# Side-chain replacements in a minibinder against a DUF1949 protein

The target was a DUF1949 domain-containing protein from Eubacteriales. Its site combined a helical segment with neighbouring strand and loop residues.

Target sequence: MLAIDNFVGDTLKRLEQIAPLNCLDIRSYKKNRKIVIEKLEEGYNLYEEGFHEEVFYDLSKEELKKLLKIIEKREFPRSNKLRLYVLDSRESSVARANYRQEVEEEEQELEKVFLKCPYNLFTPIKSLLEEQGGEIINVDFREEVGIQMLLNEGVYSLLKEYVKDEQNIELYTYY

Starting 63-residue minibinder: QSNYLNPENRAEYERAAAAATADLLRRARDQGWGPAEYAREYQPLLQTKRDMYQYLLDRQRRQ

Folding the sequences together gives this model.
Amino acid sequence: MLAIDNFVGDTLKRLEQIAPLNCLDIRSYKKNRKIVIEKLEEGYNLYEEGFHEEVFYDLSKEELKKLLKIIEKREFPRSNKLRLYVLDSRESSVARANYRQEVEEEEQELEKVFLKCPYNLFTPIKSLLEEQGGEIINVDFREEVGIQMLLNEGVYSLLKEYVKDEQNIELYTYY
Amino acid sequence: QSNYLNPENRAEYERAAAAATADLLRRARDQGWGPAEYAREYQPLLQTKRDMYQYLLDRQRRQ
Repeated sequence: MLAIDNFVGDTLKRLEQIAPLNCLDIRSYKKNRKIVIEKLEEGYNLYEEGFHEEVFYDLSKEELKKLLKIIEKREFPRSNKLRLYVLDSRESSVARANYRQEVEEEEQELEKVFLKCPYNLFTPIKSLLEEQGGEIINVDFREEVGIQMLLNEGVYSLLKEYVKDEQNIELYTYY
Repeated sequence: QSNYLNPENRAEYERAAAAATADLLRRARDQGWGPAEYAREYQPLLQTKRDMYQYLLDRQRRQ
């Protein structure tokens, strides 16, 4: 699994760890969009098979980095996490096409969430978000703490459970 | 890169730290804490203050 918030960096790091002719196969969580990155002796090929169908040959590392920033936005705009496979060859990636019938899980969409809470909950909630992959957008320190977050449904549900018995809580989604 | 808050963020931290302390005292009063309960809750307050400071410092560094 690959977290979307470090997509470019983590992808490049993984490519450094594999041998030439090995591939990274990166798919949306539902497996309906994918890219394959083939490592060459010097450089990379990228095969895009999603909203766009494109092939890019003989990319330098810097060209690949720029392309991955574009792909993150156009293929994975609302993804929280992606499926990553390290493959011996591109032929293995083609064989993986049959995995489209594996257990379908909904792609996790991110929502804006606001929490107003007492100060004693700030550290526990910060720790919860760090452990579960939630993002803090902003914190307002007033009479109580106001936290704006970007969460998937799973993390939002955990947060709701965490604060369910607490007093002086406001928790809701916003636009 | 500084390891300390600039004056504006330092002022925000001081207000937040005071509010966190006021929250502890309010809870102590409402729940009727004795000295032992107060001492046990003081450690989490210190951690909260450290985390608020770090949040503001991280935010400052992103600018």

All structures and effects on binding came from computational prediction, and none was measured.

Initially, binder helix 1 laid Ala19, Ala20 and Asp23 against target Tyr119, Ala16 against Phe141, and Arg27 against Asn120. Helix 2 contributed Asp51, Met52, Tyr55 and Leu56. Each variant was built from and compared with the parent sequence, meaning the best design up to that point.

## E12D/A19S/R27E

Per the model, E12D/A19S/R27E probably impaired recognition of the target severely. In the parent sequence, binder Glu12 grazed target Phe141, Ala19 met Tyr119, and Arg27 met Asn120. The variant could not be placed reliably and was dropped. A polar serine beside the aromatic ring or the charge reversal at position 27 may have hurt, but neither was tested alone.

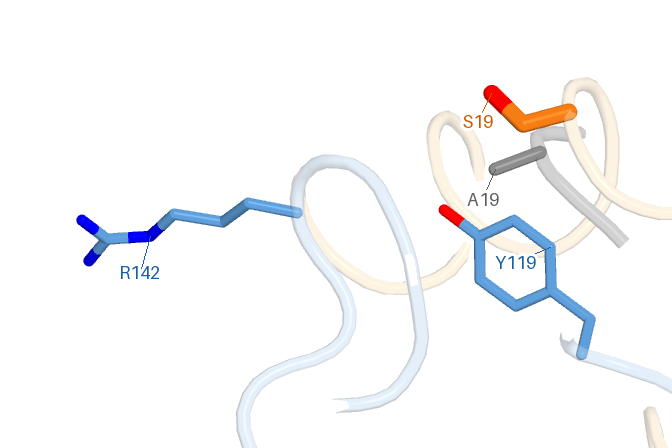
A19S near target Tyr119 and Arg142, with the old side chain gray, the new one orange and target residues blue. Each close-up shows one of several predicted models, with close polar atoms joined by dashes; only those that persist from model to model count as bonds in the text.

## D23E/T48V

When D23E/T48V was introduced, the predicted verdict for binding was improvement. Binder Asp23 had simply rested against target Tyr119. Glu23, one methylene longer, also reached Pro118 and hydrogen-bonded to the backbone of Tyr119 and Asn120, plausibly because its carboxylate could now reach the amide groups.

Binder Thr48 had only brushed target Tyr119 and Thr123, whereas the nonpolar Val48 sat against Asn120, which binder Arg27 no longer contacted. Either replacement could have driven the gain, and both entered the parent sequence.

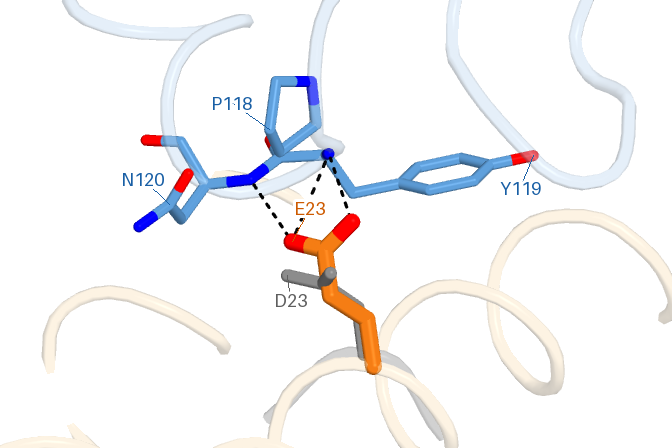
D23E with target Pro118, Tyr119 and Asn120.

## A16G/A19M/L25E

Once A16G/A19M/L25E was in the sequence, predicted affinity was higher. Binder Gly16 gave up alanine's packing against target Phe141, only skimming that ring and Tyr119. Met19 kept the Tyr119 contact with a longer, flexible side chain well suited to an aromatic face. Position 25 made no lasting target contact as either residue.

Elsewhere, binder Gln47 reached target Thr123, Val48 reached Tyr119, and Tyr55 gained a hydrogen bond to Asn138. All three replacements were carried forward, their separate contributions unknown.

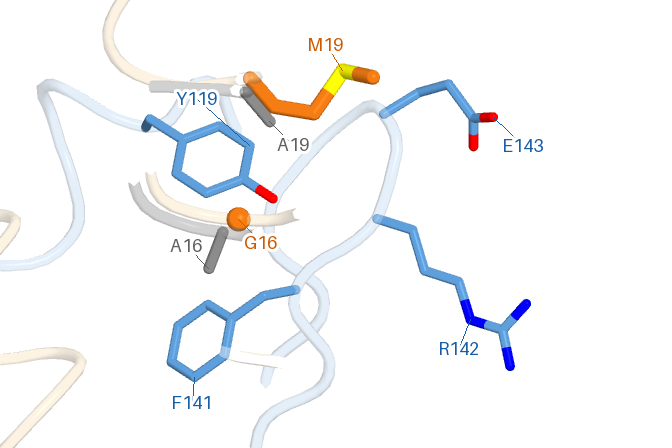
A19M and A16G with target Tyr119, Phe141, Arg142 and Glu143.

## P44K

P44K was noted to improve computed affinity for the target, and it joined the parent sequence. Neither proline nor lysine at this helix 2 position held a target contact, but binder Arg27 returned to target Asn120. Proline lacks the amide hydrogen used in helical hydrogen bonding, so its removal may have let the helix settle differently.

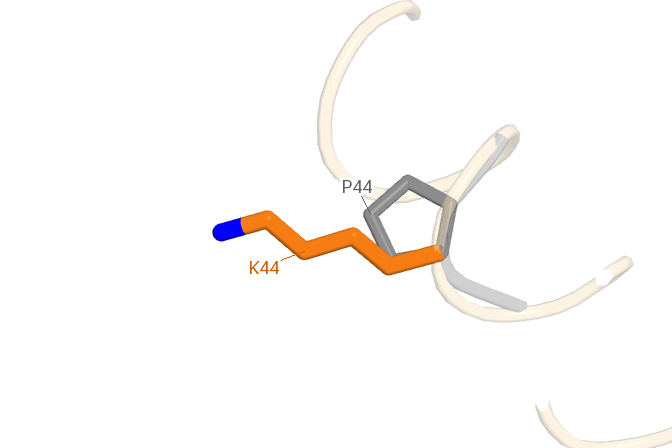
P44K, with no target residue close enough to draw.

## E14L

Checked in silico, E14L looked like a downgrade and was not kept. Binder position 14, in helix 1, had no stable target contact before or after, so contacts did not explain the loss. Glutamate may have supported the binder's own fold through charge interactions unavailable to leucine.

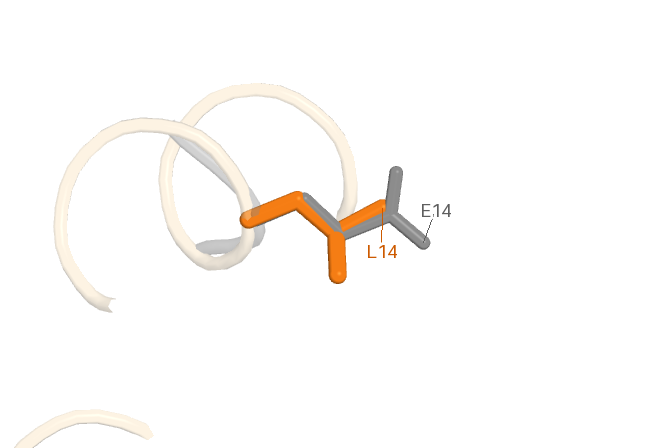
E14L, with no target residue within drawing range.

## E14L/P35G/E37Q

According to the model, E14L/P35G/E37Q probably impaired recognition, and the parent sequence stood. Binder positions 35 and 37 in helix 2, like position 14, stayed off the interface. E14L had already been unfavourable alone and could have accounted for the result.

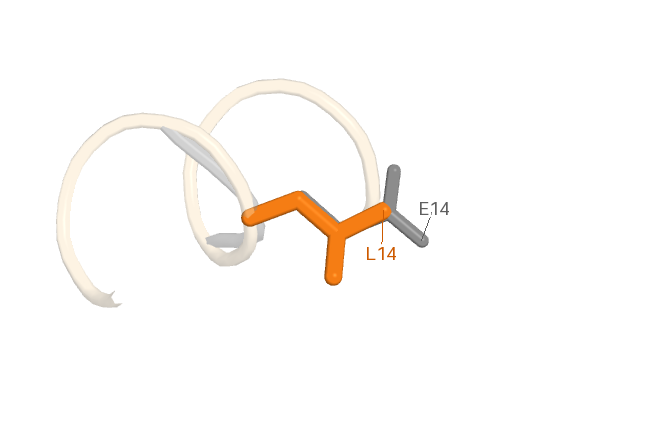
E14L in the triple variant, with no target residue near enough to show.

## E14L/E37Q

With E14L/E37Q introduced, the computed verdict for binding was impairment. Neither position engaged the target, although binder Val48 picked up a contact with target Asn120. The loss persisted without P35G, again pointing to Leu14, and the pair was discarded.

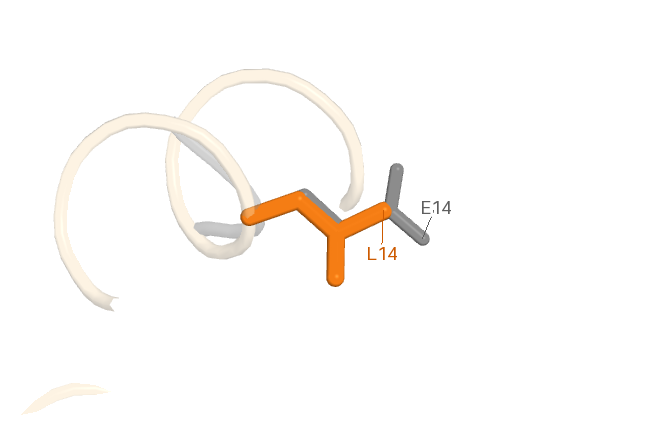
E14L in the double variant, with no target residue near enough to show.

## A22K

Once A22K was in place, expected affinity was essentially unchanged. Neither alanine nor lysine at this helix 1 position touched the target consistently, so the added charge apparently found no partner there. The parent sequence kept Ala22.

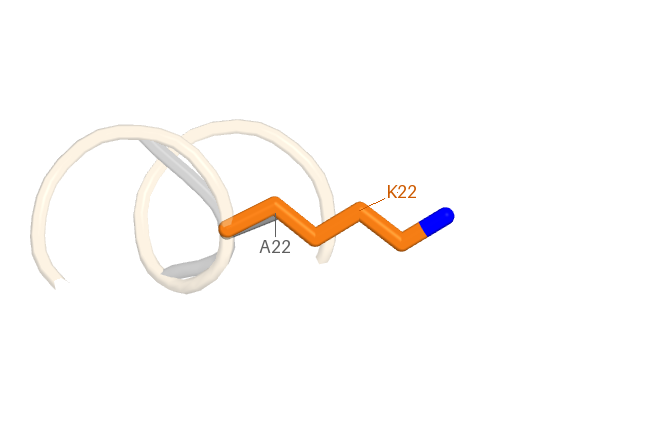
A22K, too far from the target for any of its residues to appear.

## D30E

D30E was noted to leave predicted affinity about as it was, and was not adopted. Unlike the same replacement at binder position 23, it lengthened an acidic side chain in a part of helix 1 that remained clear of the target.

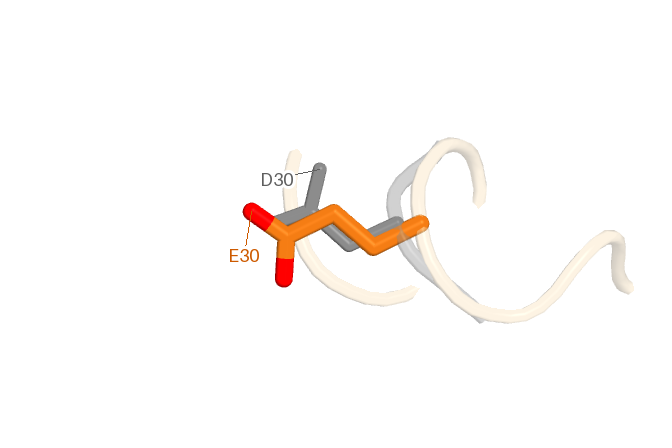
D30E, with no target residue close enough to draw.

## G16V

On computational checking, G16V looked like a step down. Where binder Gly16 had only skimmed target Tyr119 and Phe141, valine pressed against both. Binder Val48 gained target Asn120, but Leu56 lost Phe141. The branched side chain may have wedged that ring away from helix 2, making new contacts at the expense of a more useful one. Gly16 stayed.

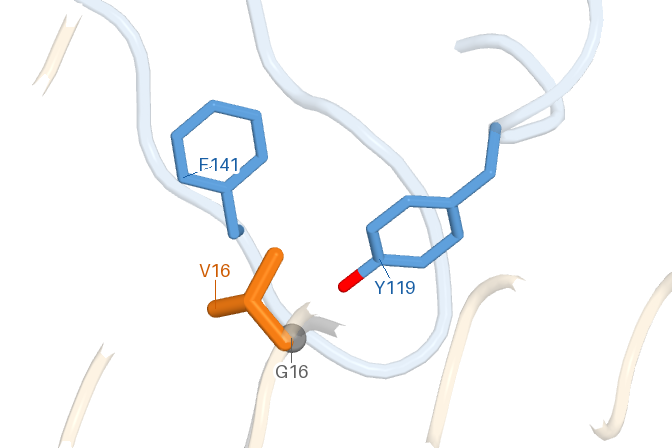
G16V with target Tyr119 and Phe141.

## R15K/A20K

Per the model, R15K/A20K probably impaired recognition greatly. Binder Arg15 had been off the interface, while Ala20 had nestled against target Tyr119. No dependable bound arrangement emerged, and the variant was dropped. A long, charged lysine in the space of a methyl group was the likelier cause, though this pair did not isolate it.

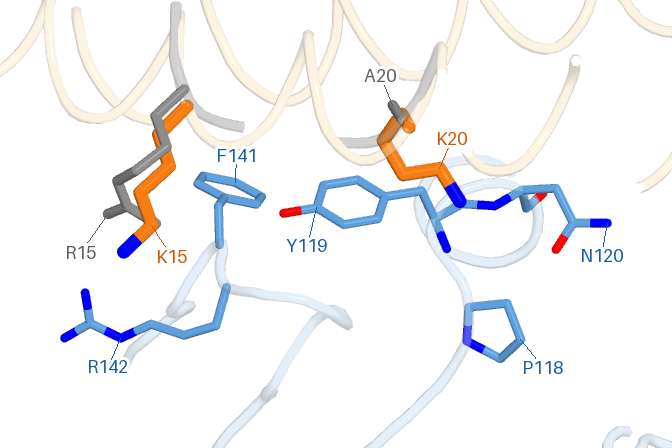
A20K and R15K laid onto the parent sequence's pose, with target Pro118, Tyr119, Asn120, Phe141 and Arg142.

## A20V/M52R/L56V

When A20V/M52R/L56V was introduced, the predicted verdict was severe impairment of binding. Binder Met52 had lain among target Tyr119, Phe122 and Phe141, with Ala20 against Tyr119 and Leu56 against Phe141. The variant had no trustworthy placement and was set aside. Burying a charge among aromatic rings, crowding position 20 and shortening position 56 could each have contributed.

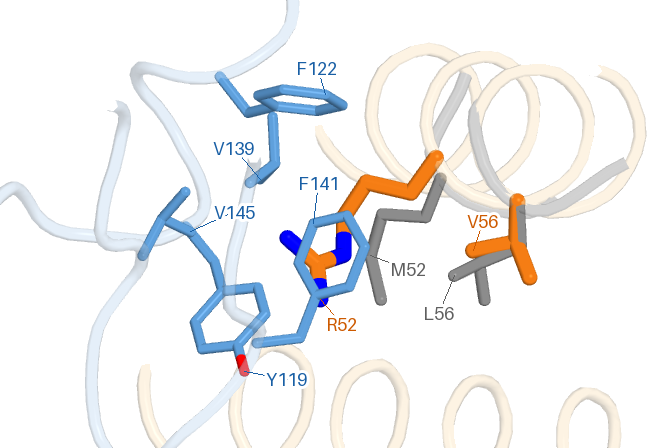
M52R and L56V laid onto the parent sequence's pose, with target Tyr119, Phe122, Val139, Phe141 and Val145.

## E23Q/V48I/Y55D

Once E23Q/V48I/Y55D was in the sequence, modelled affinity was far lower. Binder Gln23 retained glutamate's packing and its bond to the target's Tyr119 backbone, but exchanged the Asn120 backbone bond for one to Glu143. Binder position 48 shifted from target Tyr119 to Asn120.

Binder Asp55 still touched target Val139 and Phe141 but lacked tyrosine's hydrogen bonds to Asn138 and the Val139 backbone. A short, charged group probably suited this nonpolar patch poorly, although the three effects were not separated. A new bond from binder Glu12 to the target's Phe141 backbone did not compensate, and the parent sequence stood.

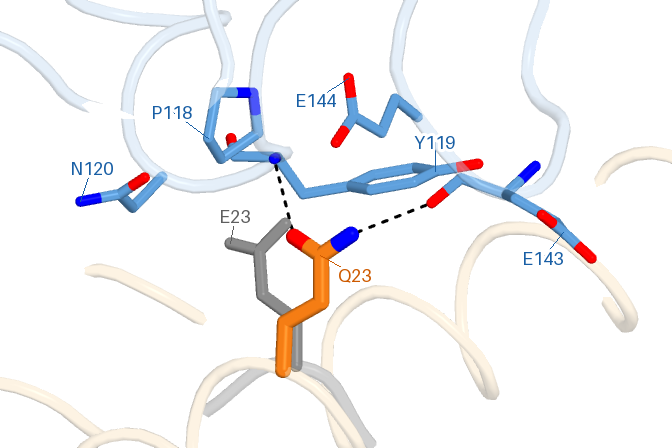
E23Q with target Pro118, Tyr119, Asn120, Glu143 and Glu144.

## L24F/R26Q

L24F/R26Q was noted to leave computed affinity roughly as before. Both binder positions lay in helix 1 without persistent target contacts, so the added ring and removed charge apparently mattered little. Neither was retained.

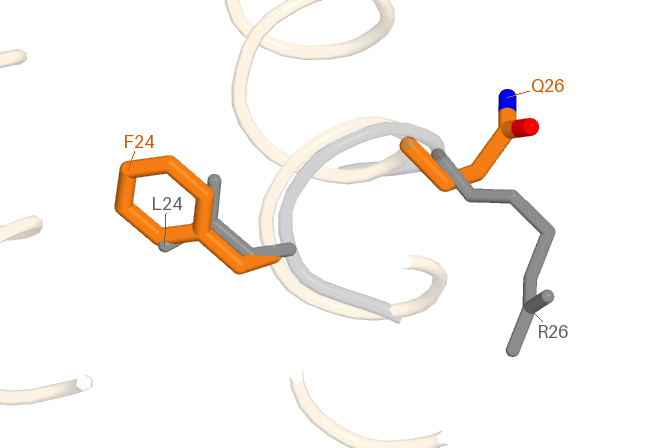
L24F and R26Q, with no target residue within drawing range.

## Q31E/E37Q

Checked in silico, Q31E/E37Q looked like a wash and was not kept. It added a negative charge to helix 1 and removed one from helix 2, both away from the interface. Binder Arg27 lost its contact with target Asn120, suggesting that this contact was dispensable.

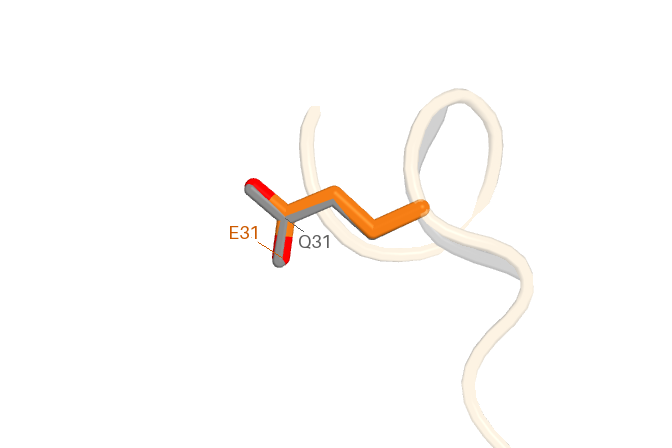
Q31E, with the old binder laid onto the new pose and no target residue near enough to show.

## E37Q

According to the model, E37Q probably left recognition intact. Neither acid nor amide engaged the target from binder position 37, and the parent sequence kept glutamate. This supported Leu14 as the liability in E14L/E37Q.

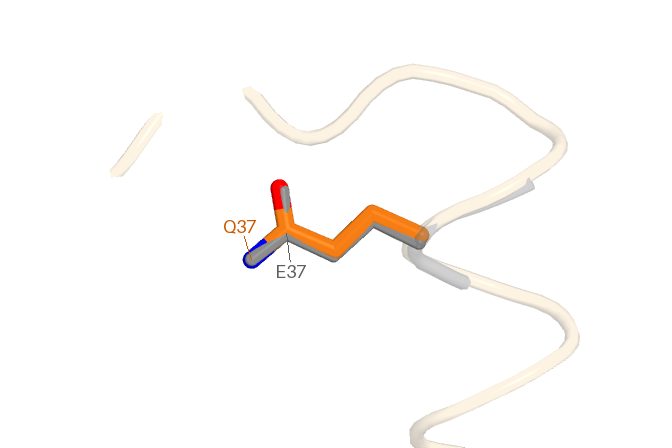
E37Q, with no target residue close enough to draw.

## A20Q

With A20Q introduced, the predicted verdict for binding was a large impairment. Binder Gln20 still met target Tyr119, but Glu23 lost its packing against Pro118 and Tyr119 and its bond to the Tyr119 backbone. Binder Glu12 newly touched target Phe141 and hydrogen-bonded to its backbone. The larger side chain seemed to displace Glu23, one helical turn away, consistent with the losses in the variants carrying lysine or valine here. Ala20 stayed.

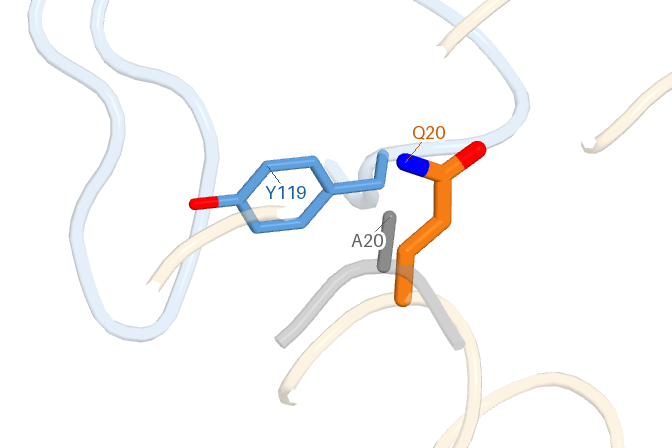
A20Q with target Tyr119.

## The resulting design: A16G/A19M/D23E/L25E/P44K/T48V

The best design was the parent sequence established by P44K, predicted to bind far better than the starting minibinder.

Final sequence: QSNYLNPENRAEYERGAAMATAELERRARDQGWGPAEYAREYQKLLQVKRDMYQYLLDRQRRQ

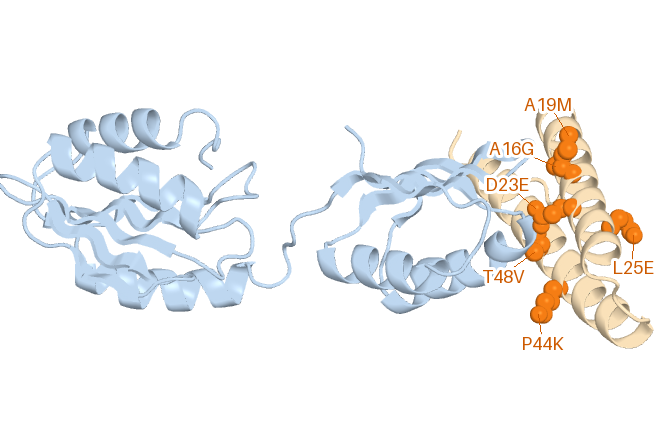
The final complex, with the target pale blue, the binder pale orange and side chains that differ from the start as orange spheres.

## What the predictions favoured

The predictions favoured nonpolar cover for target Tyr119, Phe122 and Phe141. Binder Met52 touched all three, Met19, Ala20 and Val48 surrounded Tyr119, and Leu56 met Phe141. Small residues mattered too: glycine outperformed valine at binder position 16, and alanine far outperformed glutamine at 20.

Around this core, the preferred design placed hydrogen-bonding side chains of suitable reach. Binder Glu23 bonded to the target backbone at Tyr119 and Asn120, and Tyr55 to Asn138 and the Val139 backbone. Binder Asp51, never varied, bonded to target Thr123 and lay against Phe122 and Lys126.

Away from the interface, most replacements changed little, but lysine was preferred to proline at binder position 44, and glutamate to leucine at 14. The predictions argued against bulk at positions 16 and 20 and, on evidence from combined replacements only, against charge at 52 or a short acid at 55.